Engineer: The target is a TonB-like protein from Flavobacterium, possibly a single domain of it: MRFLFLLLFFQISSVHAQIQGEDEVYLNSDVIDPEFPGGMDMFYTYLMARLDKSKIKNGEKLLVSFFINKEGRMEKVKLLKFDDMDTAVEILRALKNFPEWKPAHKNGNPISVEIKIPIIFN

The starting binder is a nanobody: QVQLQESGGGLVQAGGSLRLSCAASGTILRISDMGWYRQAPGKEREFVATIKRGGSTKYADSVKGRFTISRDNAKNTVYLQMNSLKPEDTAVYYCAVFAKDPSGGNWYDLYWGQGTQVTVSS

Folding the sequences together gives this model.
Amino acid sequence: MRFLFLLLFFQISSVHAQIQGEDEVYLNSDVIDPEFPGGMDMFYTYLMARLDKSKIKNGEKLLVSFFINKEGRMEKVKLLKFDDMDTAVEILRALKNFPEWKPAHKNGNPISVEIKIPIIFN
Amino acid sequence: QVQLQESGGGLVQAGGSLRLSCAASGTILRISDMGWYRQAPGKEREFVATIKRGGSTKYADSVKGRFTISRDNAKNTVYLQMNSLKPEDTAVYYCAVFAKDPSGGNWYDLYWGQGTQVTVSS
């Protein structure tokens, strides 16, 4: 199971941790990460368009986890961290029936991976 | 898995009172936030009240001063005392909780009850 950590403000940023140094570390990168159509900028654009802003607490920060399965569908959407329940409920509603991703691959085969995404409202 | 069972709904005259209960059962490590939502005919489900494990509460403006949310952490139960009921309060009331079970790791899942009907006659 591979974890992908992405940081997003309304200004977009991402963090991807890699182990550097030796050829064996480079070979561990033979996993191709999943990709949302149009990239993570489009993921957040799509999410923001689906949110009812009246339900979002100013300054709320959430950490969301989900799997992207072998077919590219988001599954098992869960929260690691949130403060305002109503904001959290709205985020989960907006993530239902999200567009399919290109799934992750390992050695040419699609695999299911877990992604952790921070969502930050300013 | 977590199961939620609402009770206490019914038919009441305007100005009357009802007390809703929702008990969470199943394999539960911890419940963080609990809340009540409602859905009137032809409308989207809306926020009513939430309560954190520590007792901090939040209410929709339309119910402030009339409704009181409370919880019993030993019984994994949330309550909604509804006073001075109005016909506009007529809806199916759903309890919602964020809980983690032993299989869910450090993540919280959102669980919904099946709903209980509240009908307020003029």
């Amino acid at each position: 199971m591979r974890f992908l950590f992405l940081l997003l403000f309304f200004q977009i940023s991402s963090v991807h941790a890699q182990i550097q140094g030796e050829d064996e570390v480079y070979l561990n990168s033979d996993v191709i990460d999943p990709e949302f159509p149009g990239g993570m900028d489009m993921f957040y654009t799509y999410l923001m368009a689906r949110l009812d802003k009246s339900k979002i607490k100013n300054g709320e920060k959430l950490l969301v986890s989900f799997f992207i399965n072998k077919e590219g569908r988001m599954e098992k959407v869960k929260l690691l961290k949130f403060d305002d329940m109503d904001t959290a409920v709205e985020i989960l509603r907006a993530l239902k029936n999200f567009p399919e991703w290109k799934p992750a691959h390992k050695n040419g085969n699609p695999i299911s991976v877990e992604i952790k995404i921070p969502i930050i409202f300013n | 898995q977590v199961q939620l069972q609402e009770s206490g709904g019914g038919l009441v005259q305007a100005g009357g009172s009802l007390r809703l209960s929702c008990a969470a059962s199943g394999t539960i490590l911890r419940i963080s936030d609990m809340g009540w939502y409602r859905q009137a005919p032809g409308k989207e489900r809306e926020f009513v009240a939430t309560i954190k494990r520590g007792g901090s509460t939040k209410y929709a403006d339309s119910v402030k001063g009339r409704f009181t949310i409370s919880r019993d952490n030993a019984k994994n139960t949330v309550y909604l005392q509804m006073n001075s009921l109005k016909p506009e309060d007529t809806a199916v009331y759903y309890c919602a909780v964020f809980a983690k079970d032993p299989s869910g790791g450090n993540w919280y899942d959102l669980y919904w009850g099946q709903g209980t009907q509240v009908t307020v006659s003029s």

Where do they meet?

Analyst: The site includes a helical patch of the target carrying Met85, Asp86, Ala88, Val89 and Leu92, a loop with Phe82, Asp83 and Asp84, and strands bearing Ser65, Lys78, Leu79, Leu80, Glu114 and Lys116. The binder's CDR3 spans helix and strands, CDR1 and CDR2 meet the loop and Met85, and framework residues rest on the helix. Numbering is sequential along each chain, with no antibody scheme. Every structure and outcome here comes from computational prediction, not from an assay.

Engineer: The binder's Ala96, at the base of CDR3, only grazes target Met85. What's the binding verdict on phenylalanine in its place?

Analyst: Unfavorable: much weaker predicted binding. The mutant has no reliable placement on the target, perhaps because the ring has no room there.

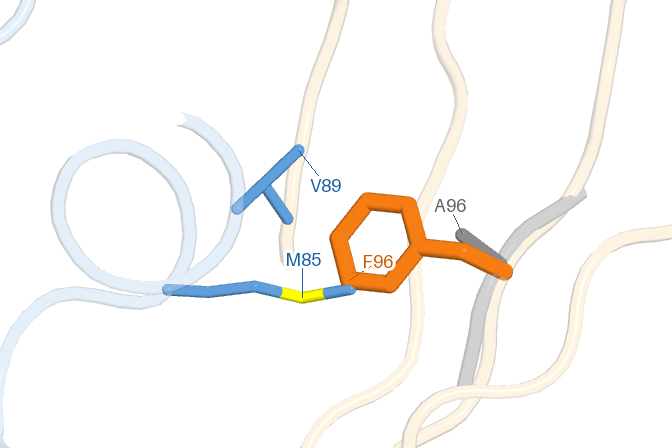
Phenylalanine (orange) in place of Ala96 (gray), laid onto the earlier design's pose, with target Met85 and Val89 in blue. The close-ups each come from a single predicted structure, whose polar contacts are dashed; the discussion ignores those that don't recur across predictions.

Engineer: Asn106 in CDR3 brushes target Leu80. Is glutamine in its place bad news?

Analyst: No, the prediction is neutral, so we keep asparagine. Glutamine touches Leu80 just as lightly, and its extra length seems to add nothing.

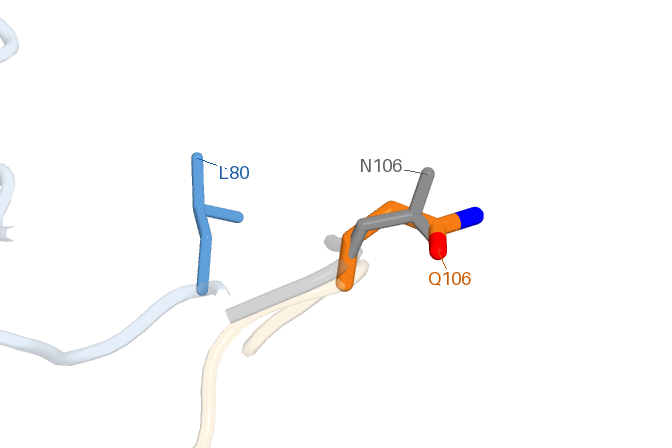
Glutamine in place of Asn106, with target Leu80.

Engineer: Phe98 in CDR3 nestles among target Leu79, Phe82, Met85, Ala88, Val89 and Leu92. What verdict would you give tyrosine there?

Analyst: Unfavorable; computed binding goes down sharply, and no dependable pose emerges. The added hydroxyl probably crowds a greasy pocket that offers it little hydrogen bonding.

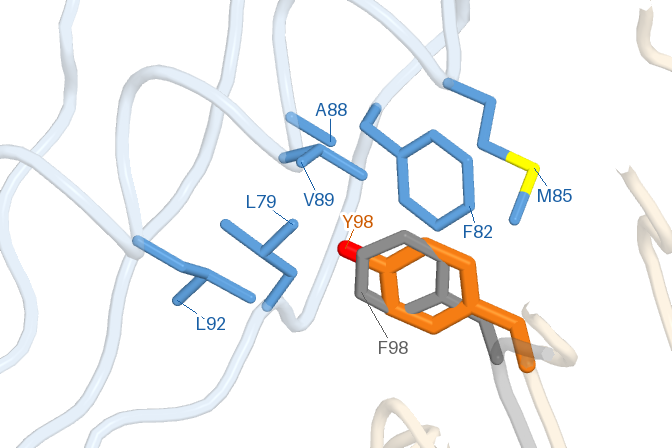
Tyrosine in place of Phe98, with target Leu79, Phe82, Met85, Ala88, Val89 and Leu92.

Engineer: Asp109 in CDR3 lies against target Lys78 and forms a salt bridge with it. Is the tryptophan mutant worth pursuing?

Analyst: No, it is predicted to bind far worse, with an uncertain pose. Losing the charge pair and adding a bulky ring could both contribute.

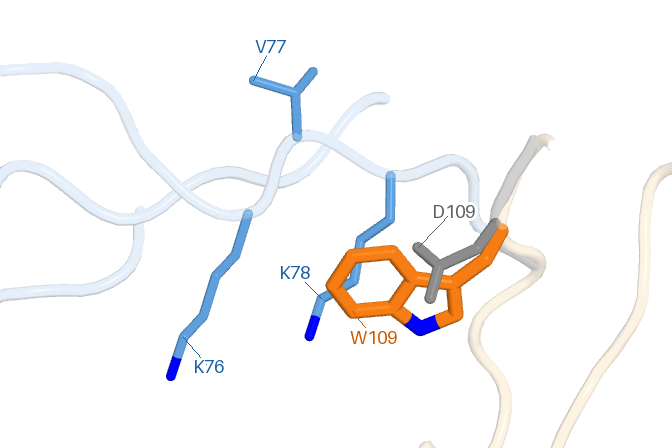
Tryptophan in place of Asp109, with target Lys76, Val77 and Lys78.

Engineer: Met34 in CDR1 hardly reaches target Met85. With leucine in its place, does the binder hold more tightly or more loosely than the best design so far?

Analyst: More loosely, in the prediction. Leucine makes the same marginal contact, while binder Trp107 loses its packing against target Ser65. The effect may be indirect; the local contacts don't explain it.

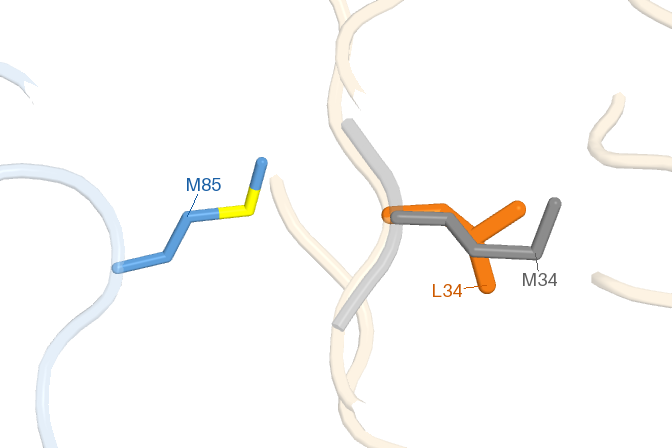
Leucine in place of Met34, with target Met85.

Engineer: Asp33 in CDR1 rests against target Phe82 and Met85. Tell me plainly whether valine there helps or harms.

Analyst: It harms predicted binding badly, leaving no trustworthy pose. Although those neighbors are hydrophobic, the position may need aspartate's charge or shape.

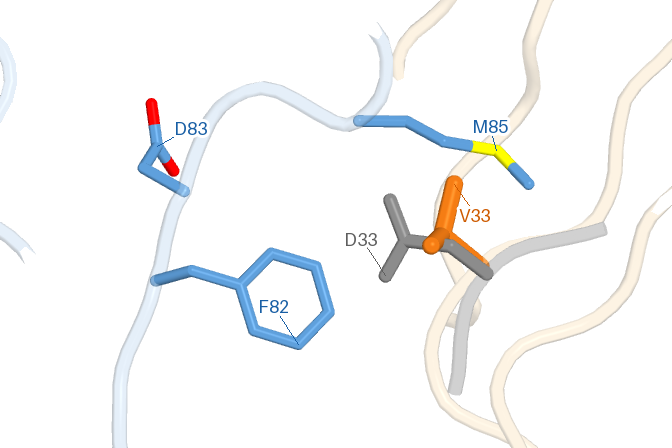
Valine in place of Asp33, with target Phe82, Asp83 and Met85.

Engineer: What's the verdict on tyrosine in place of binder Asn106, which skims target Leu80?

Analyst: Indifferent: no real change in modelled binding, so asparagine stays. Tyrosine also only skims Leu80. Taken with glutamine, that suggests a tolerant position at the rim.

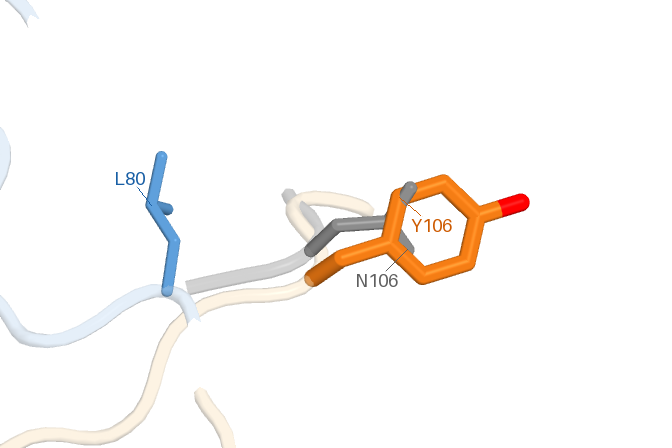
Tyrosine in place of Asn106, with target Leu80.

Engineer: Gly35 in CDR1 has only slight contact with target Met85. Is glutamate in its place bad news?

Analyst: Yes, predicted binding suffers greatly, and the binder can't be placed with confidence. There may be no space for a side chain, and nearby target Asp86 could also repel an acid.

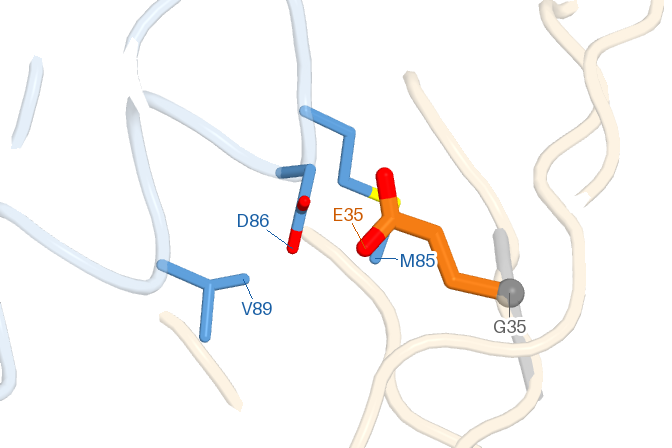
Glutamate in place of Gly35, laid onto the earlier design's pose, with target Met85, Asp86 and Val89.

Engineer: Trp107 in CDR3 lies across target Ser65, Lys78, Leu80 and Lys116. What verdict would you give tyrosine there?

Analyst: Favorable; computed binding goes up a great deal, and this becomes the best design so far. Tyrosine keeps the contacts with Ser65, Lys78 and Leu80, gives up Lys116, and hydrogen bonds to target Glu114. It probably supplies enough ring for packing while presenting a hydroxyl to the carboxylate.

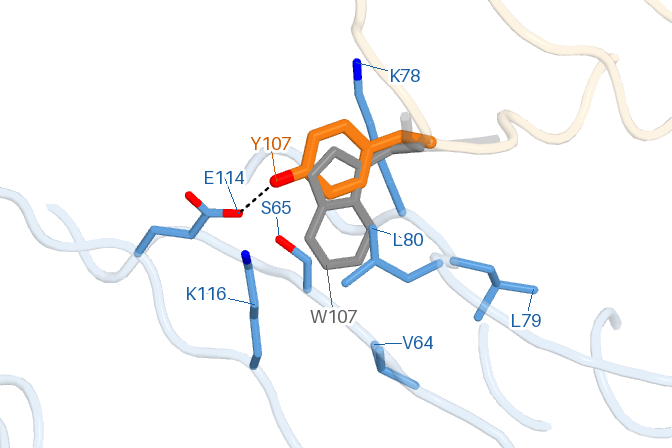
Tyrosine in place of Trp107, with target residues including Ser65, Lys78, Leu80, Glu114 and Lys116.

Engineer: With Tyr107 carried forward, binder Ala96 still just grazes target Met85. Is phenylalanine there worth pursuing in this background?

Analyst: No, it is expected to bind far worse. The binder takes a different pose, with Phe96 faintly touching target Met40. Again, the original arrangement seems unable to house the ring.

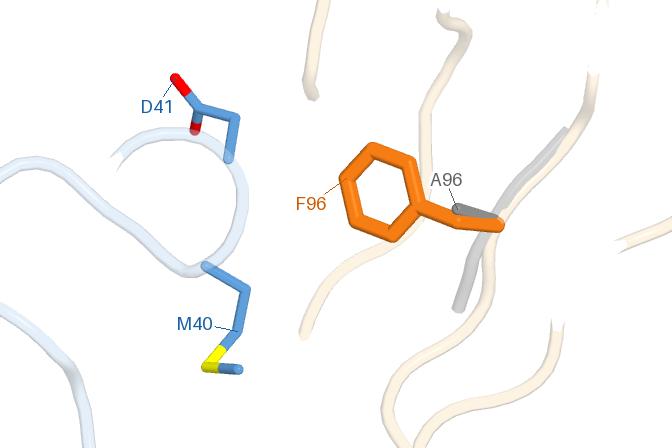
Phenylalanine in place of Ala96, the old binder laid onto the new pose, with target Met40 and Asp41.

Engineer: Binder Phe98 fills the hydrophobic pocket between the target's Leu79, Phe82 and helix. Does serine in its place bind more tightly or more loosely?

Analyst: Far more loosely, by the prediction, with no convincing pose. A small polar side chain would probably leave that pocket unfilled.

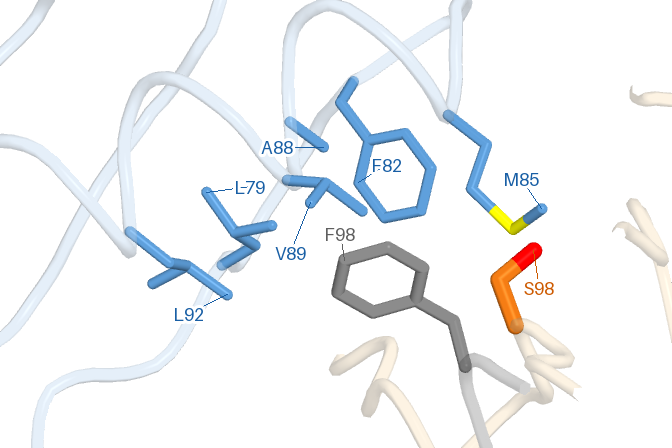
Serine in place of Phe98, with target Leu79, Phe82, Met85, Ala88, Val89 and Leu92.

Engineer: Does glutamate in place of binder Asp33, which leans on target Phe82 and Met85, help or harm?

Analyst: It harms modelled binding severely. Glutamate contacts Met85 and hydrogen bonds to its backbone, but loses Phe82 and brings its negative charge close to target Asp84. Repulsion may outweigh the new bond. Since valine also fares poorly, aspartate's particular size and polarity seem to matter.

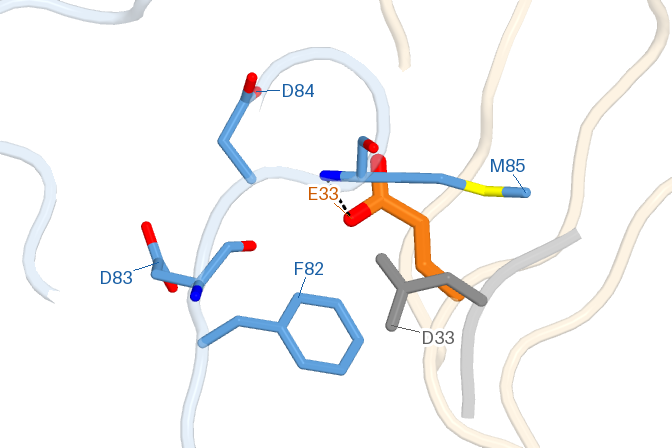
Glutamate in place of Asp33, with target Phe82, Asp83, Asp84 and Met85.

Engineer: What's the verdict on methionine in place of binder Gly35, which scarcely meets target Met85?

Analyst: Unfavorable: much weaker predicted binding and no settled pose. An uncharged side chain fails as glutamate does, which points to lack of room as the shared cause.

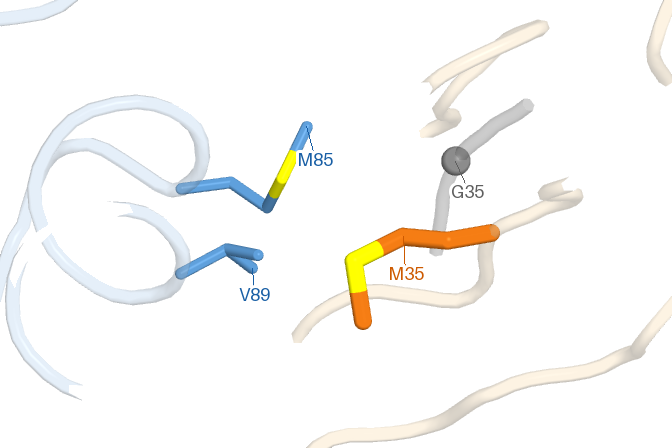
Methionine in place of Gly35, with target Met85 and Val89.

Engineer: Is isoleucine in place of binder Phe98 bad news, given that the ring touches target Leu79, Phe82, Met85, Ala88, Val89 and Leu92?

Analyst: No, good news: predicted binding rises, and Ile98 joins Tyr107 in the best design so far. Isoleucine packs against only Leu79, Phe82 and Met85, so the contacts alone don't explain the gain. Considering tyrosine and serine too, the pocket may prefer a fully nonpolar side chain of moderate size.

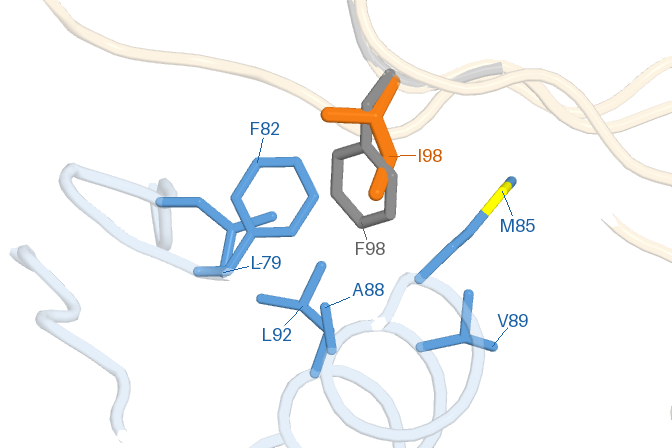
Isoleucine in place of Phe98, with target Leu79, Phe82, Met85, Ala88, Val89 and Leu92.

Engineer: Arg30 in CDR1 has no consistent contact with the target. What verdict would you give serine there?

Analyst: Neutral; computed binding is about flat, and arginine stays. Serine makes no lasting contact either, so the position probably lies outside the interface.

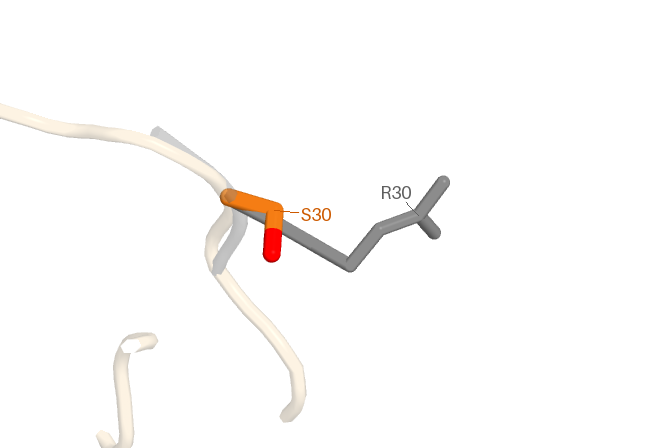
Serine in place of Arg30, with no target residue near enough to draw.

Engineer: Binder Tyr107 now sits against target Ser65, Lys78, Leu80 and Glu114, hydrogen bonding to Glu114. Is the phenylalanine mutant worth pursuing?

Analyst: No, it is predicted to bind worse. The ring keeps Ser65, Lys78 and Leu80 but loses both interactions with Glu114. Only the hydroxyl is removed, which supports the idea that its hydrogen bond contributes.

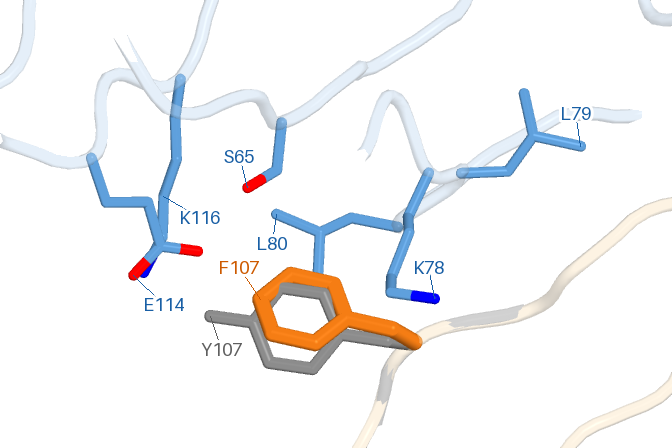
Phenylalanine in place of Tyr107, with target residues including Ser65, Lys78, Leu80 and Glu114.

Engineer: In the best design so far, Asp101 of CDR3 touches target Lys78 and forms a salt bridge with it. Does proline in its place bind more tightly or more loosely?

Analyst: More loosely, as modelled. Proline has no stable contact with the target. Binder Tyr107 also loses its packing against target Ser65 and Leu80 and its bond to Glu114, though binder Tyr108 gains packing against target Leu79. Besides removing the charge pair, proline's constrained backbone probably reshapes the loop.

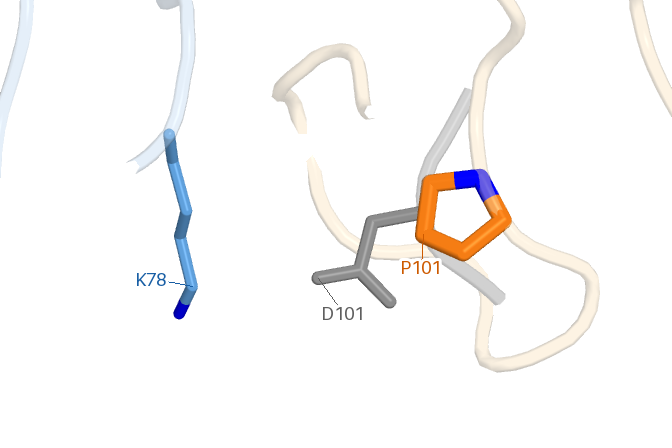
Proline in place of Asp101, with target Lys78.

Engineer: Which design is best overall?

Analyst: The one with isoleucine in place of Phe98 and tyrosine in place of Trp107. It has a confidently modelled interface and is predicted to bind far better than the start: QVQLQESGGGLVQAGGSLRLSCAASGTILRISDMGWYRQAPGKEREFVATIKRGGSTKYADSVKGRFTISRDNAKNTVYLQMNSLKPEDTAVYYCAVIAKDPSGGNYYDLYWGQGTQVTVSS

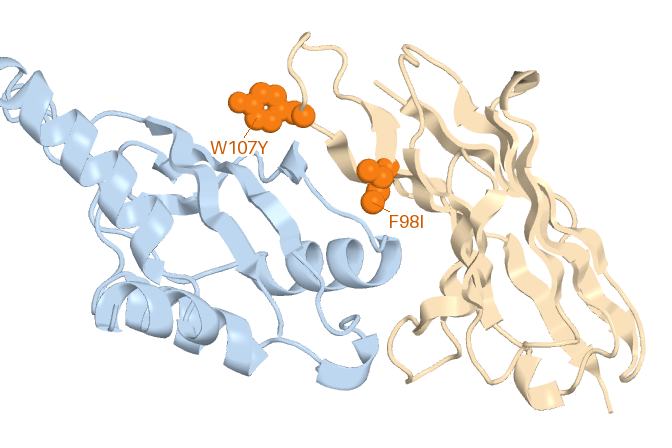
The whole final complex, target pale blue and binder pale orange, with Ile98 and Tyr107 as orange spheres.

Engineer: So what does this target want from a binder?

Analyst: The predictions favor a medium-sized hydrophobic side chain at binder position 98, against target Leu79, Phe82 and Met85. At 107 they favor tyrosine, whose ring covers the strands while its hydroxyl reaches target Glu114. They also favor keeping binder Asp101 and Asp109 paired with target Lys78, along with Asp33 and Met34 in CDR1 and the tiny Gly35 and Ala96.

Other modelled contacts persist, though no mutation tests them. Binder Tyr108 pairs backbones with target Leu79, binder Tyr37 hydrogen bonds to target Asp86, binder Lys52 and Lys58 engage the target's acidic loop, and binder Leu110 and Trp112 cover target Val89.

Binder positions 30 and 106 tolerate the mutations tried, with no expected gain. The predictions argue against bulk at 35 or 96, hydroxyl-bearing side chains at 98, valine or a longer acid at 33, and trading the CDR3 salt bridges for proline or tryptophan.